Biochemist: How does the starting antibody Fv sit on its target, a cystatin-B-like protein from Pygocentrus nattereri?

Target: MTTMCSRPNTANQNIQTYCDEVKPRVDSRTGKTHDVFIAKTYITKPGDQTVYLVKVHVGGDTYYHVKLMKNPAALWNKAVLQSTQIGMKLNDPLQF

Starting design: VH: EVKLLESGPGLVAPSESLSITCTISGFSLSDYAISWIRQPPGKGLEWLGVINPKGRTHFNSLFKSRLSITRDNSKSQVFLEMDSLQTDDTAMYYCAKHNKRDYIEYWGQGTSVTVSS VL: EIVMTQSPKFMSTSIGDRVNITCKATQNIFDQLTWYQQKPGQSPQALIFLADERQTGVPARFTGSGSGTDFTLTINNVKSEDLADYFCLQTLSDQATFGSGTKLEIK

Structure prediction before any mutation:
Amino acid sequence: MTTMCSRPNTANQNIQTYCDEVKPRVDSRTGKTHDVFIAKTYITKPGDQTVYLVKVHVGGDTYYHVKLMKNPAALWNKAVLQSTQIGMKLNDPLQF
Amino acid sequence: EVKLLESGPGLVAPSESLSITCTISGFSLSDYAISWIRQPPGKGLEWLGVINPKGRTHFNSLFKSRLSITRDNSKSQVFLEMDSLQTDDTAMYYCAKHNKRDYIEYWGQGTSVTVSS
Amino acid sequence: EIVMTQSPKFMSTSIGDRVNITCKATQNIFDQLTWYQQKPGQSPQALIFLADERQTGVPARFTGSGSGTDFTLTINNVKSEDLADYFCLQTLSDQATFGSGTKLEIK
């Protein structure tokens, strides 16, 4: 039995907001202040807490795959950064 | 300048209710969450609950049946109510401001509450 | 409920020493850990957010490390003003929980 993850979705304002919330952590962990940090596409893994894997444009032809958790029903108004995969290209597929 | 000041009754008889007011300045309750924390004498910290910028609350499950957190944004005040106090509810009670990233950042000076007959 | 186990409970050290204080979580909390300092007679003050980000004004000799379930607060070059209780707090879940605390004494 294979349940496909969602096809990549075009990022919307909510996804950009989640990325902006974790951007300070991404900057800290990479040692770089990103002037360009634009969510392009994403996939989700459902569960008690939804996990987002987001293709983020960071300038030029360089992309990150940013994995974050956001519970839209949560009392706490924060996104939790799980991982950052650096050095990606536009056509590198989003995979959990 | 961010300030939080707790004001409570000091002494409460067993089985009675506690009411503490947290008065804030230097920020808006519509922008920042407030947590309540207590510290029994000589012991560690216990998180009691939170009220978020939208006015929603969540409580520590151990105290949930006895707690209420409310606020009055026009007066810059948050209120903690606790029912059915016993002597082991004796503690210093704090309110604390969350930062923009929703982590507990600034604490009030605390107010001492003693539960005694 | 996520339980935070903090060790040691007590530590006695000398000025200039390096001190490690640990917190262990019963489940993965990623980086959702804050360290607090409580000097005698005072309310707690934030030291380090998100496991390793110092609050403004906190000296560089305080560092935080770890992720997942194991976290460490390191105090390098201990000074007399570091006499305090130290607490960790997890905020991954809707019910935040404190570690049990570490009392740091200066010889």

Structural biologist: All structures and binding outcomes here are computed, not measured. Numbering is sequential along each chain; HC and LC mark the antibody's heavy and light chains, and unprefixed residues are the target's. The HC packs around loop residues L75, W76 and K78. The LC covers strand residues M69, V80 and Q82 and forms salt bridges with helical R25.

Biochemist: HC R101, in CDR-H3, grazes P24, R25 and K78. What does HC R101H do to the interaction?

Structural biologist: It loosens the predicted interaction, so the starting design remains our baseline. Histidine only brushes K78, and hydrogen bonds vanish between HC D102 and N77 and between LC T91 and K78. Histidine may unsettle CDR-H3.

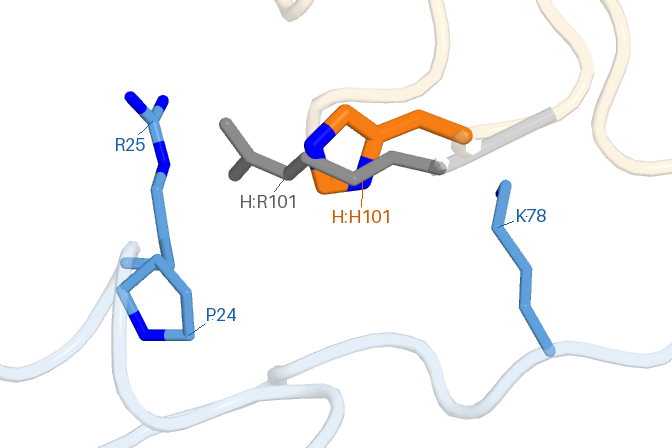
HC R101H near P24, R25 and K78, with the old side chain gray, the new one orange and target residues blue. The close-ups each come from a single predicted structure, whose polar contacts are dashed; some don't hold up in repeat predictions, and the text doesn't count them.

Biochemist: HC D102 lies against W76 and K78 and hydrogen-bonds to N77's backbone. Is binding worse or better with HC D102A?

Structural biologist: Better in the model, making this the baseline. Alanine keeps the packing without that bond. HC V50 now reaches W76, while LC E53 hydrogen-bonds to S28 and LC D94 to L75's backbone. A small nonpolar group probably fits well beside the tryptophan.

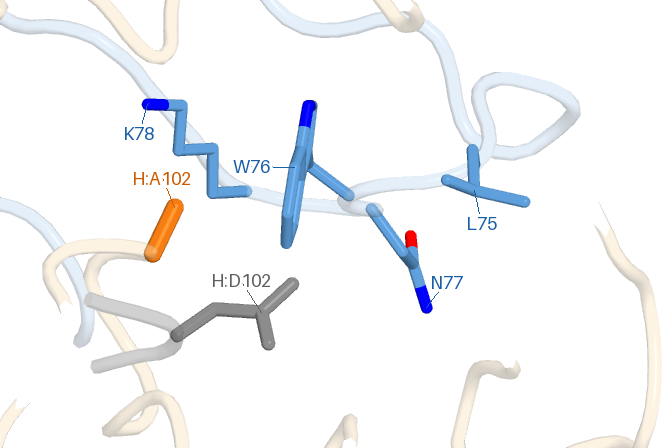
HC D102A beside L75, W76, N77 and K78.

Biochemist: HC R101 skims P24 and K78. LC Q32 and LC T91 hydrogen-bond to K78, the former also touching V80. Is the mutant with HC R101W, LC Q32H and LC T91I worse than the baseline?

Structural biologist: Yes, predicted to be far worse, with no reliable pose. The new side chains might crowd K78.

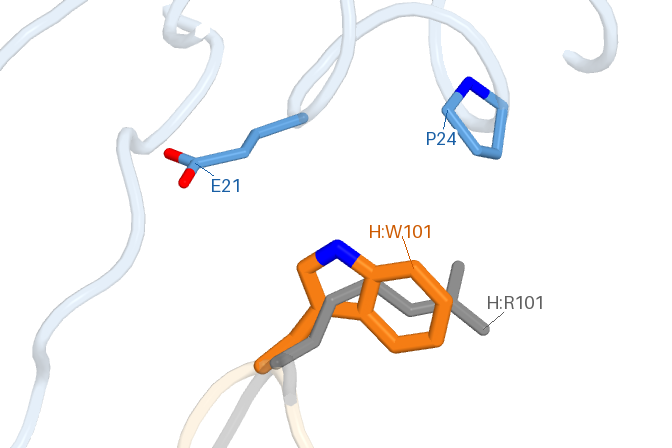
HC R101W near E21 and P24.

Biochemist: HC N99 makes no lasting contact, HC R101 is peripheral, and LC A96 now just grazes W76. Do HC N99T, HC R101L and LC A96L together bind more tightly?

Structural biologist: Yes, predicted binding tightens, and all are kept. LC L96 and HC A33 pack against W76, though LC S93 loses its backbone bond there. HC T99 stays unengaged and HC L101 brushes K78. Better enclosure of W76 may help, but no mutation is isolated.

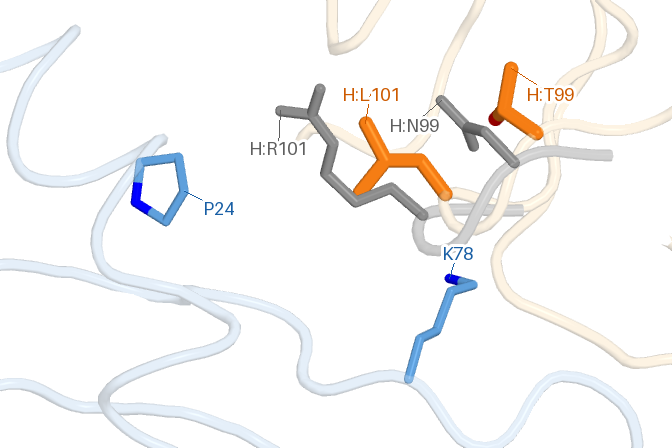
HC R101L and HC N99T with P24 and K78.

Biochemist: HC A33, HC V50 and HC H98 surround W76, with HC V50 also touching L75. How does combining HC A33Y, HC V50W and HC H98M rank against the baseline?

Structural biologist: The baseline is expected to bind far more strongly. The mutant cannot be placed confidently; perhaps the large rings occupy the space W76 needs.

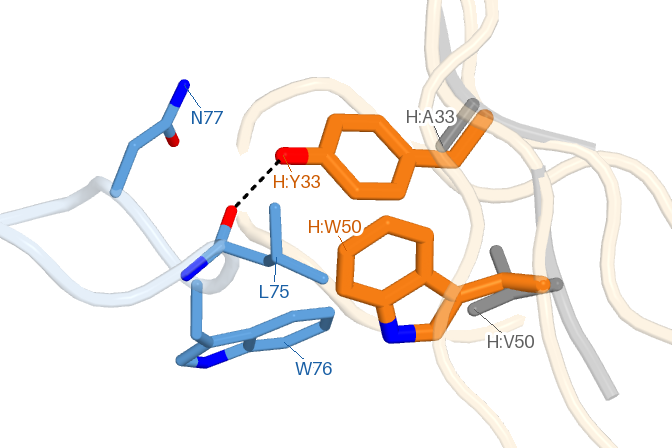
HC V50W and HC A33Y with L75, W76 and N77.

Biochemist: HC H58 touches L75, LC D31 pairs with R25, and LC D52 with R25 and R29. Would HC H58I, LC D31I and LC D52L make the complex more or less stable?

Structural biologist: Much less stable in the prediction, with no trustworthy pose. Hydrophobic replacements presumably leave the arginines short of charge partners.

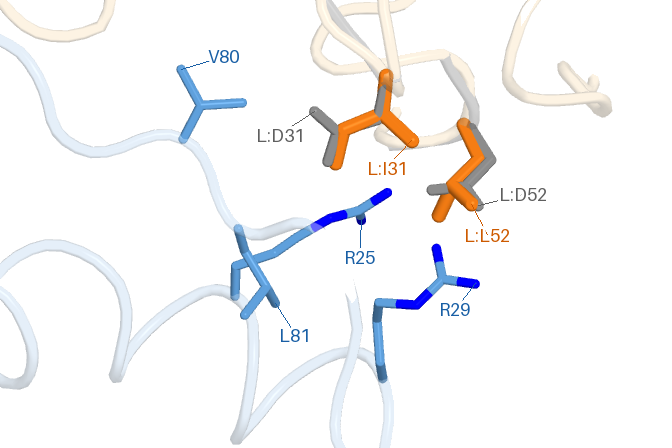
LC D31I and LC D52L, laid onto the earlier pose, near R25 and R29.

Biochemist: HC L101 brushes K78, HC A102 meets W76 and K78, and LC D94 packs against L75 and bonds to its backbone. What do HC L101F, HC A102F and LC D94L do?

Structural biologist: They greatly loosen the modelled interaction, leaving the pose uncertain. Crowding and the loss of aspartate's hydrogen bond are both plausible causes.

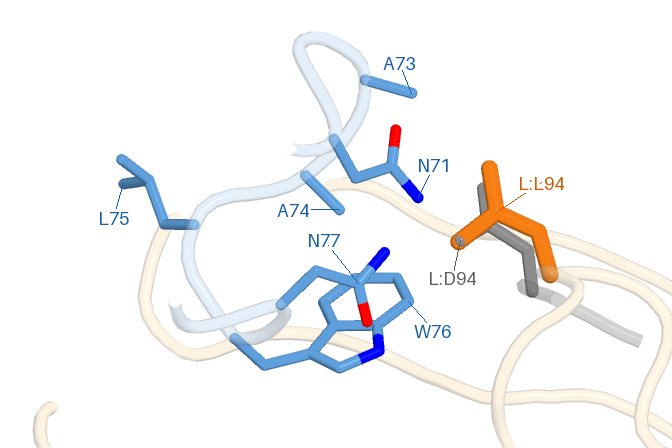
LC D94L near A73, A74, L75 and W76.

Biochemist: HC I34 has no steady contact, HC A102 meets W76 and K78, and LC F30 covers M69, V80 and Q82. Is binding worse or better with HC I34V, HC A102G and LC F30I?

Structural biologist: Far worse, by prediction. Valine stays unengaged, glycine merely grazes W76, and isoleucine misses M69. HC A33 and HC V50 lose W76, and HC N52 loses its bond to L75. The smaller side chains probably leave gaps.

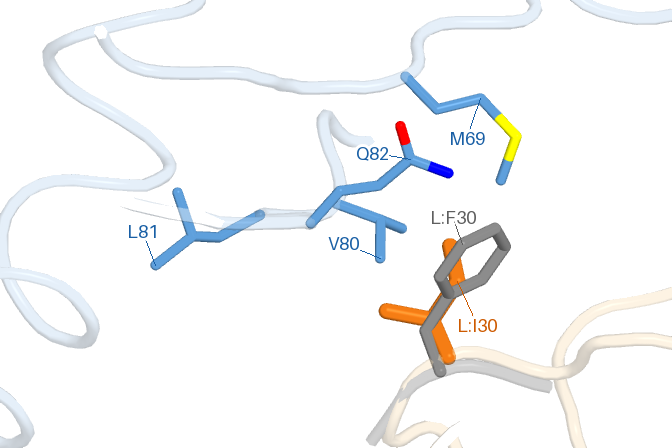
LC F30I with M69, V80, L81 and Q82.

Biochemist: HC S30, like HC I34, lacks steady contact, while LC F30 lies on the strands. Is the mutant with HC S30T, HC I34V and LC F30W worse?

Structural biologist: No, it is predicted to be better and becomes the baseline. Tryptophan covers M69 and Q82, though not V80, and the backbones of LC S93 and LC D94 gain hydrogen bonds to W76. Neither HC replacement engages the target. A broad ring may suit these strands, but the credit cannot be separated.

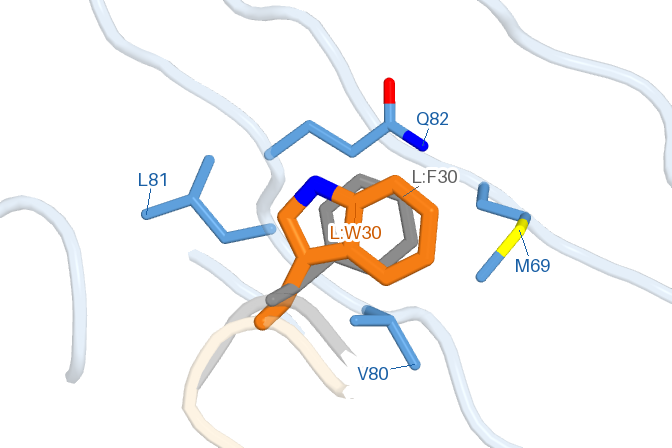
LC F30W with M69, V80, L81 and Q82.

Biochemist: HC R56 bonds to A73's backbone and touches L75, HC L101 skims K78, and LC S93's backbone bonds to W76. Do HC R56L, HC L101M and LC S93P give tighter binding?

Structural biologist: No, computed binding is far weaker, without a dependable pose. Leucine cannot supply arginine's hydrogen bond, and proline may distort CDR-L3.

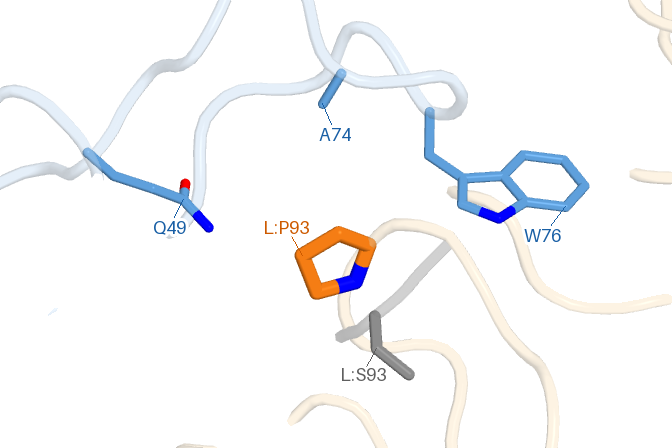
LC S93P, laid onto the earlier pose, near Q49, A74 and W76.

Biochemist: HC A102 meets W76 and K78, LC E53 engages R25 and S28, and LC D94 bonds to L75 and W76. Rank HC A102D, LC E53S and LC D94I together against the baseline.

Structural biologist: The baseline's predicted binding is far stronger. The mutant shifts: HC D102 pairs with K78, and LC I94 touches L75 and W76 and bonds backbone-to-backbone with A73. LC S53 only grazes R29, while HC N52 and HC R56 lose their hydrogen bonds. The gains apparently cannot offset the losses.

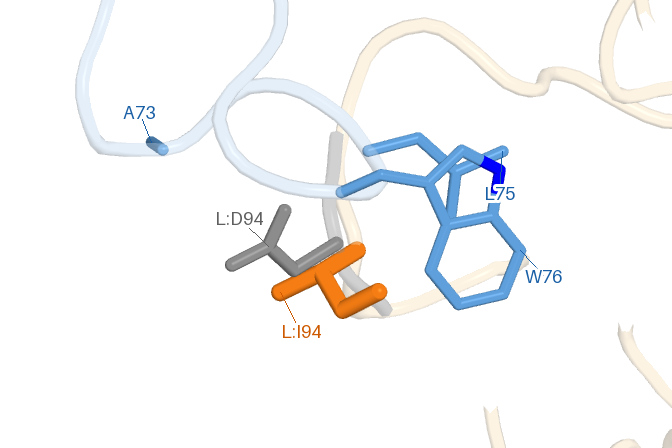
LC D94I with A73, L75 and W76, the old binder laid onto the new pose.

Biochemist: LC L50 rests on R25 and bonds to it through the backbone, LC D52 pairs with R25, and LC D94 holds L75 and W76. Would LC L50Q, LC D52G and LC D94I make the complex more or less stable?

Structural biologist: Far less stable, the model suggests, with no convincing placement. The grips on helix and loop may weaken together.

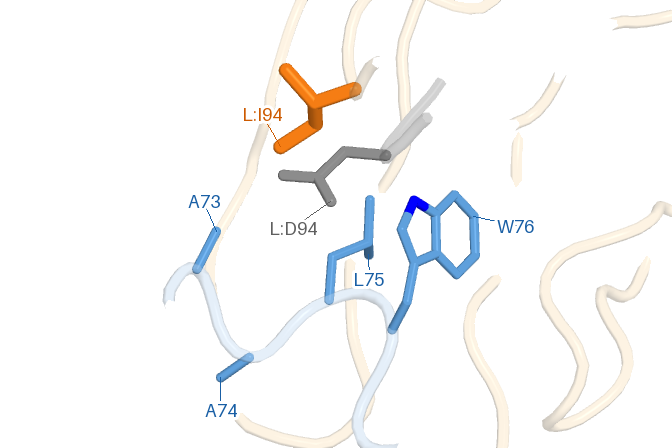
LC D94I near A73, A74, L75 and W76.

Biochemist: HC N52 and HC R56 hydrogen-bond to the backbones of L75 and A73 respectively, and LC Q32 to K78. What do HC N52W, HC R56L and LC Q32I do?

Structural biologist: They sharply loosen the predicted interaction, and no clear pose emerges. These sites probably need polar groups more than hydrophobic bulk.

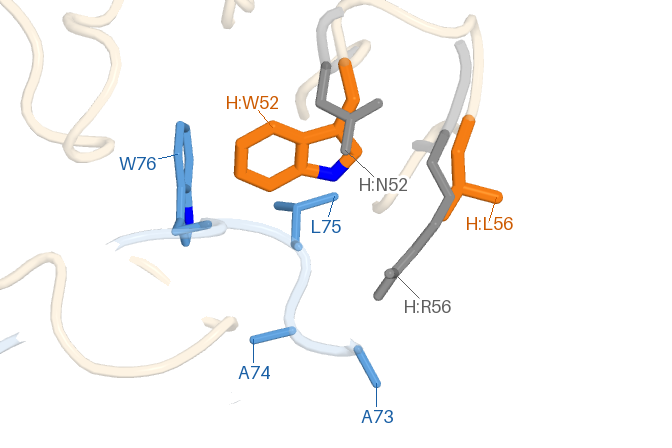
HC N52W and HC R56L, laid onto the earlier pose, near A73, L75 and W76.

Biochemist: LC L50 holds R25 by packing and a backbone bond. Is binding worse or better with LC L50G alone?

Structural biologist: Far worse in the model. The bond survives but the packing goes, suggesting that leucine's support of the long arginine side chain matters.

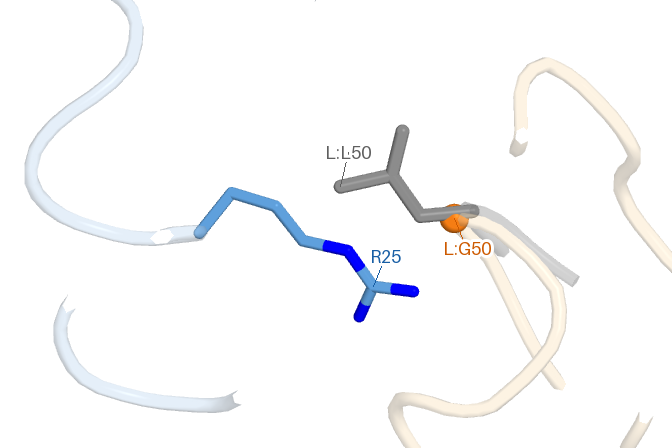
LC L50G beside R25.

Biochemist: HC K100 brushes K78, LC D94 bonds to L75 and W76, and LC L96 presses on W76. Is the mutant with HC K100R, LC D94S and LC L96V worse?

Structural biologist: Yes, predicted to be much worse. Arginine grazes W76 and K78, serine only skims L75 and W76, and valine still meets W76. HC A33 loses W76 and HC R56 loses L75, so the loop seems less snugly held.

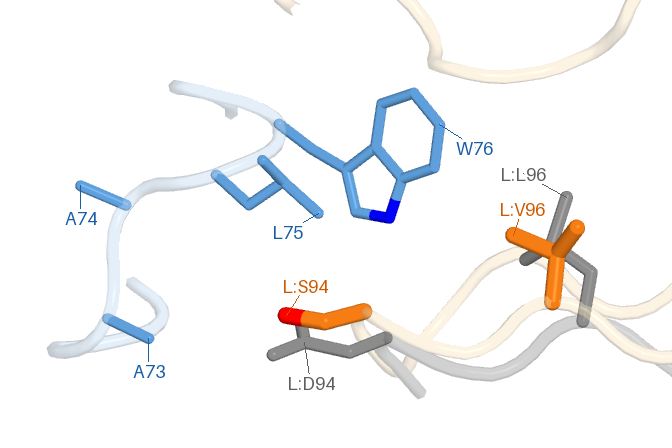
LC D94S and LC L96V with A73, A74, L75 and W76.

Biochemist: HC N52 bonds to L75, HC A102 meets W76 and K78, and LC L50 supports R25. Do HC N52K, HC A102L and LC L50M give tighter binding?

Structural biologist: No, expected binding is far weaker. Longer side chains may not fit, but without a credible pose, contacts cannot explain it.

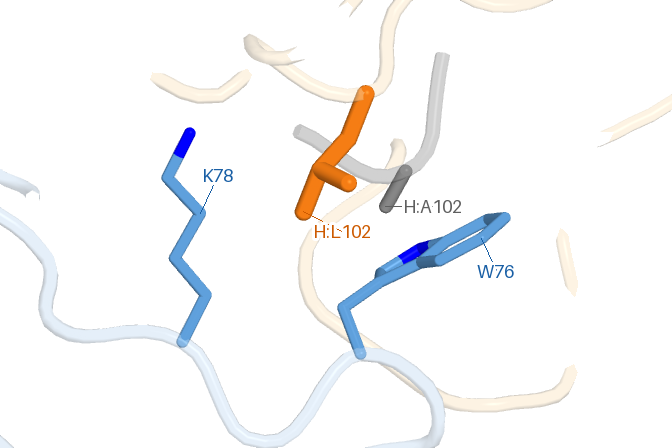
HC A102L beside W76 and K78.

Biochemist: Which design is best overall?

Structural biologist: The one carrying HC S30T, HC I34V, HC N99T, HC R101L, HC D102A, LC F30W and LC A96L. It is predicted to bind far better than the start, with a confidently modelled interface.

Final design: VH: EVKLLESGPGLVAPSESLSITCTISGFSLTDYAVSWIRQPPGKGLEWLGVINPKGRTHFNSLFKSRLSITRDNSKSQVFLEMDSLQTDDTAMYYCAKHTKLAYIEYWGQGTSVTVSS VL: EIVMTQSPKFMSTSIGDRVNITCKATQNIWDQLTWYQQKPGQSPQALIFLADERQTGVPARFTGSGSGTDFTLTINNVKSEDLADYFCLQTLSDQLTFGSGTKLEIK

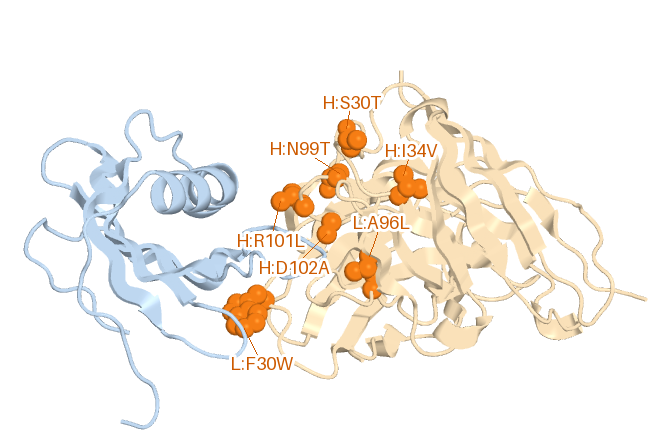
The whole final complex, with the target pale blue, the binder pale orange and side chains that differ from the start as orange spheres.

Biochemist: What does this target want from a binder?

Structural biologist: The predictions favor a fitted pocket for W76: alanines at HC 33 and HC 102, valine at HC 50, histidine at HC 98 and leucine at LC 96. They favor polar partners for the target loop at HC N52, HC R56, LC Q32 and LC D94, and an aromatic at LC 30 over M69 and Q82. For R25, they favor packing from LC L50 amid acidic LC D31, LC D52 and LC E53.

They disfavor crowding or hollowing the pocket, replacing polar partners with hydrophobic ones, and removing the LC 50 side chain. Of these preferences, those at HC 102 and LC 50 rest on single mutations; the others are inferred from combinations.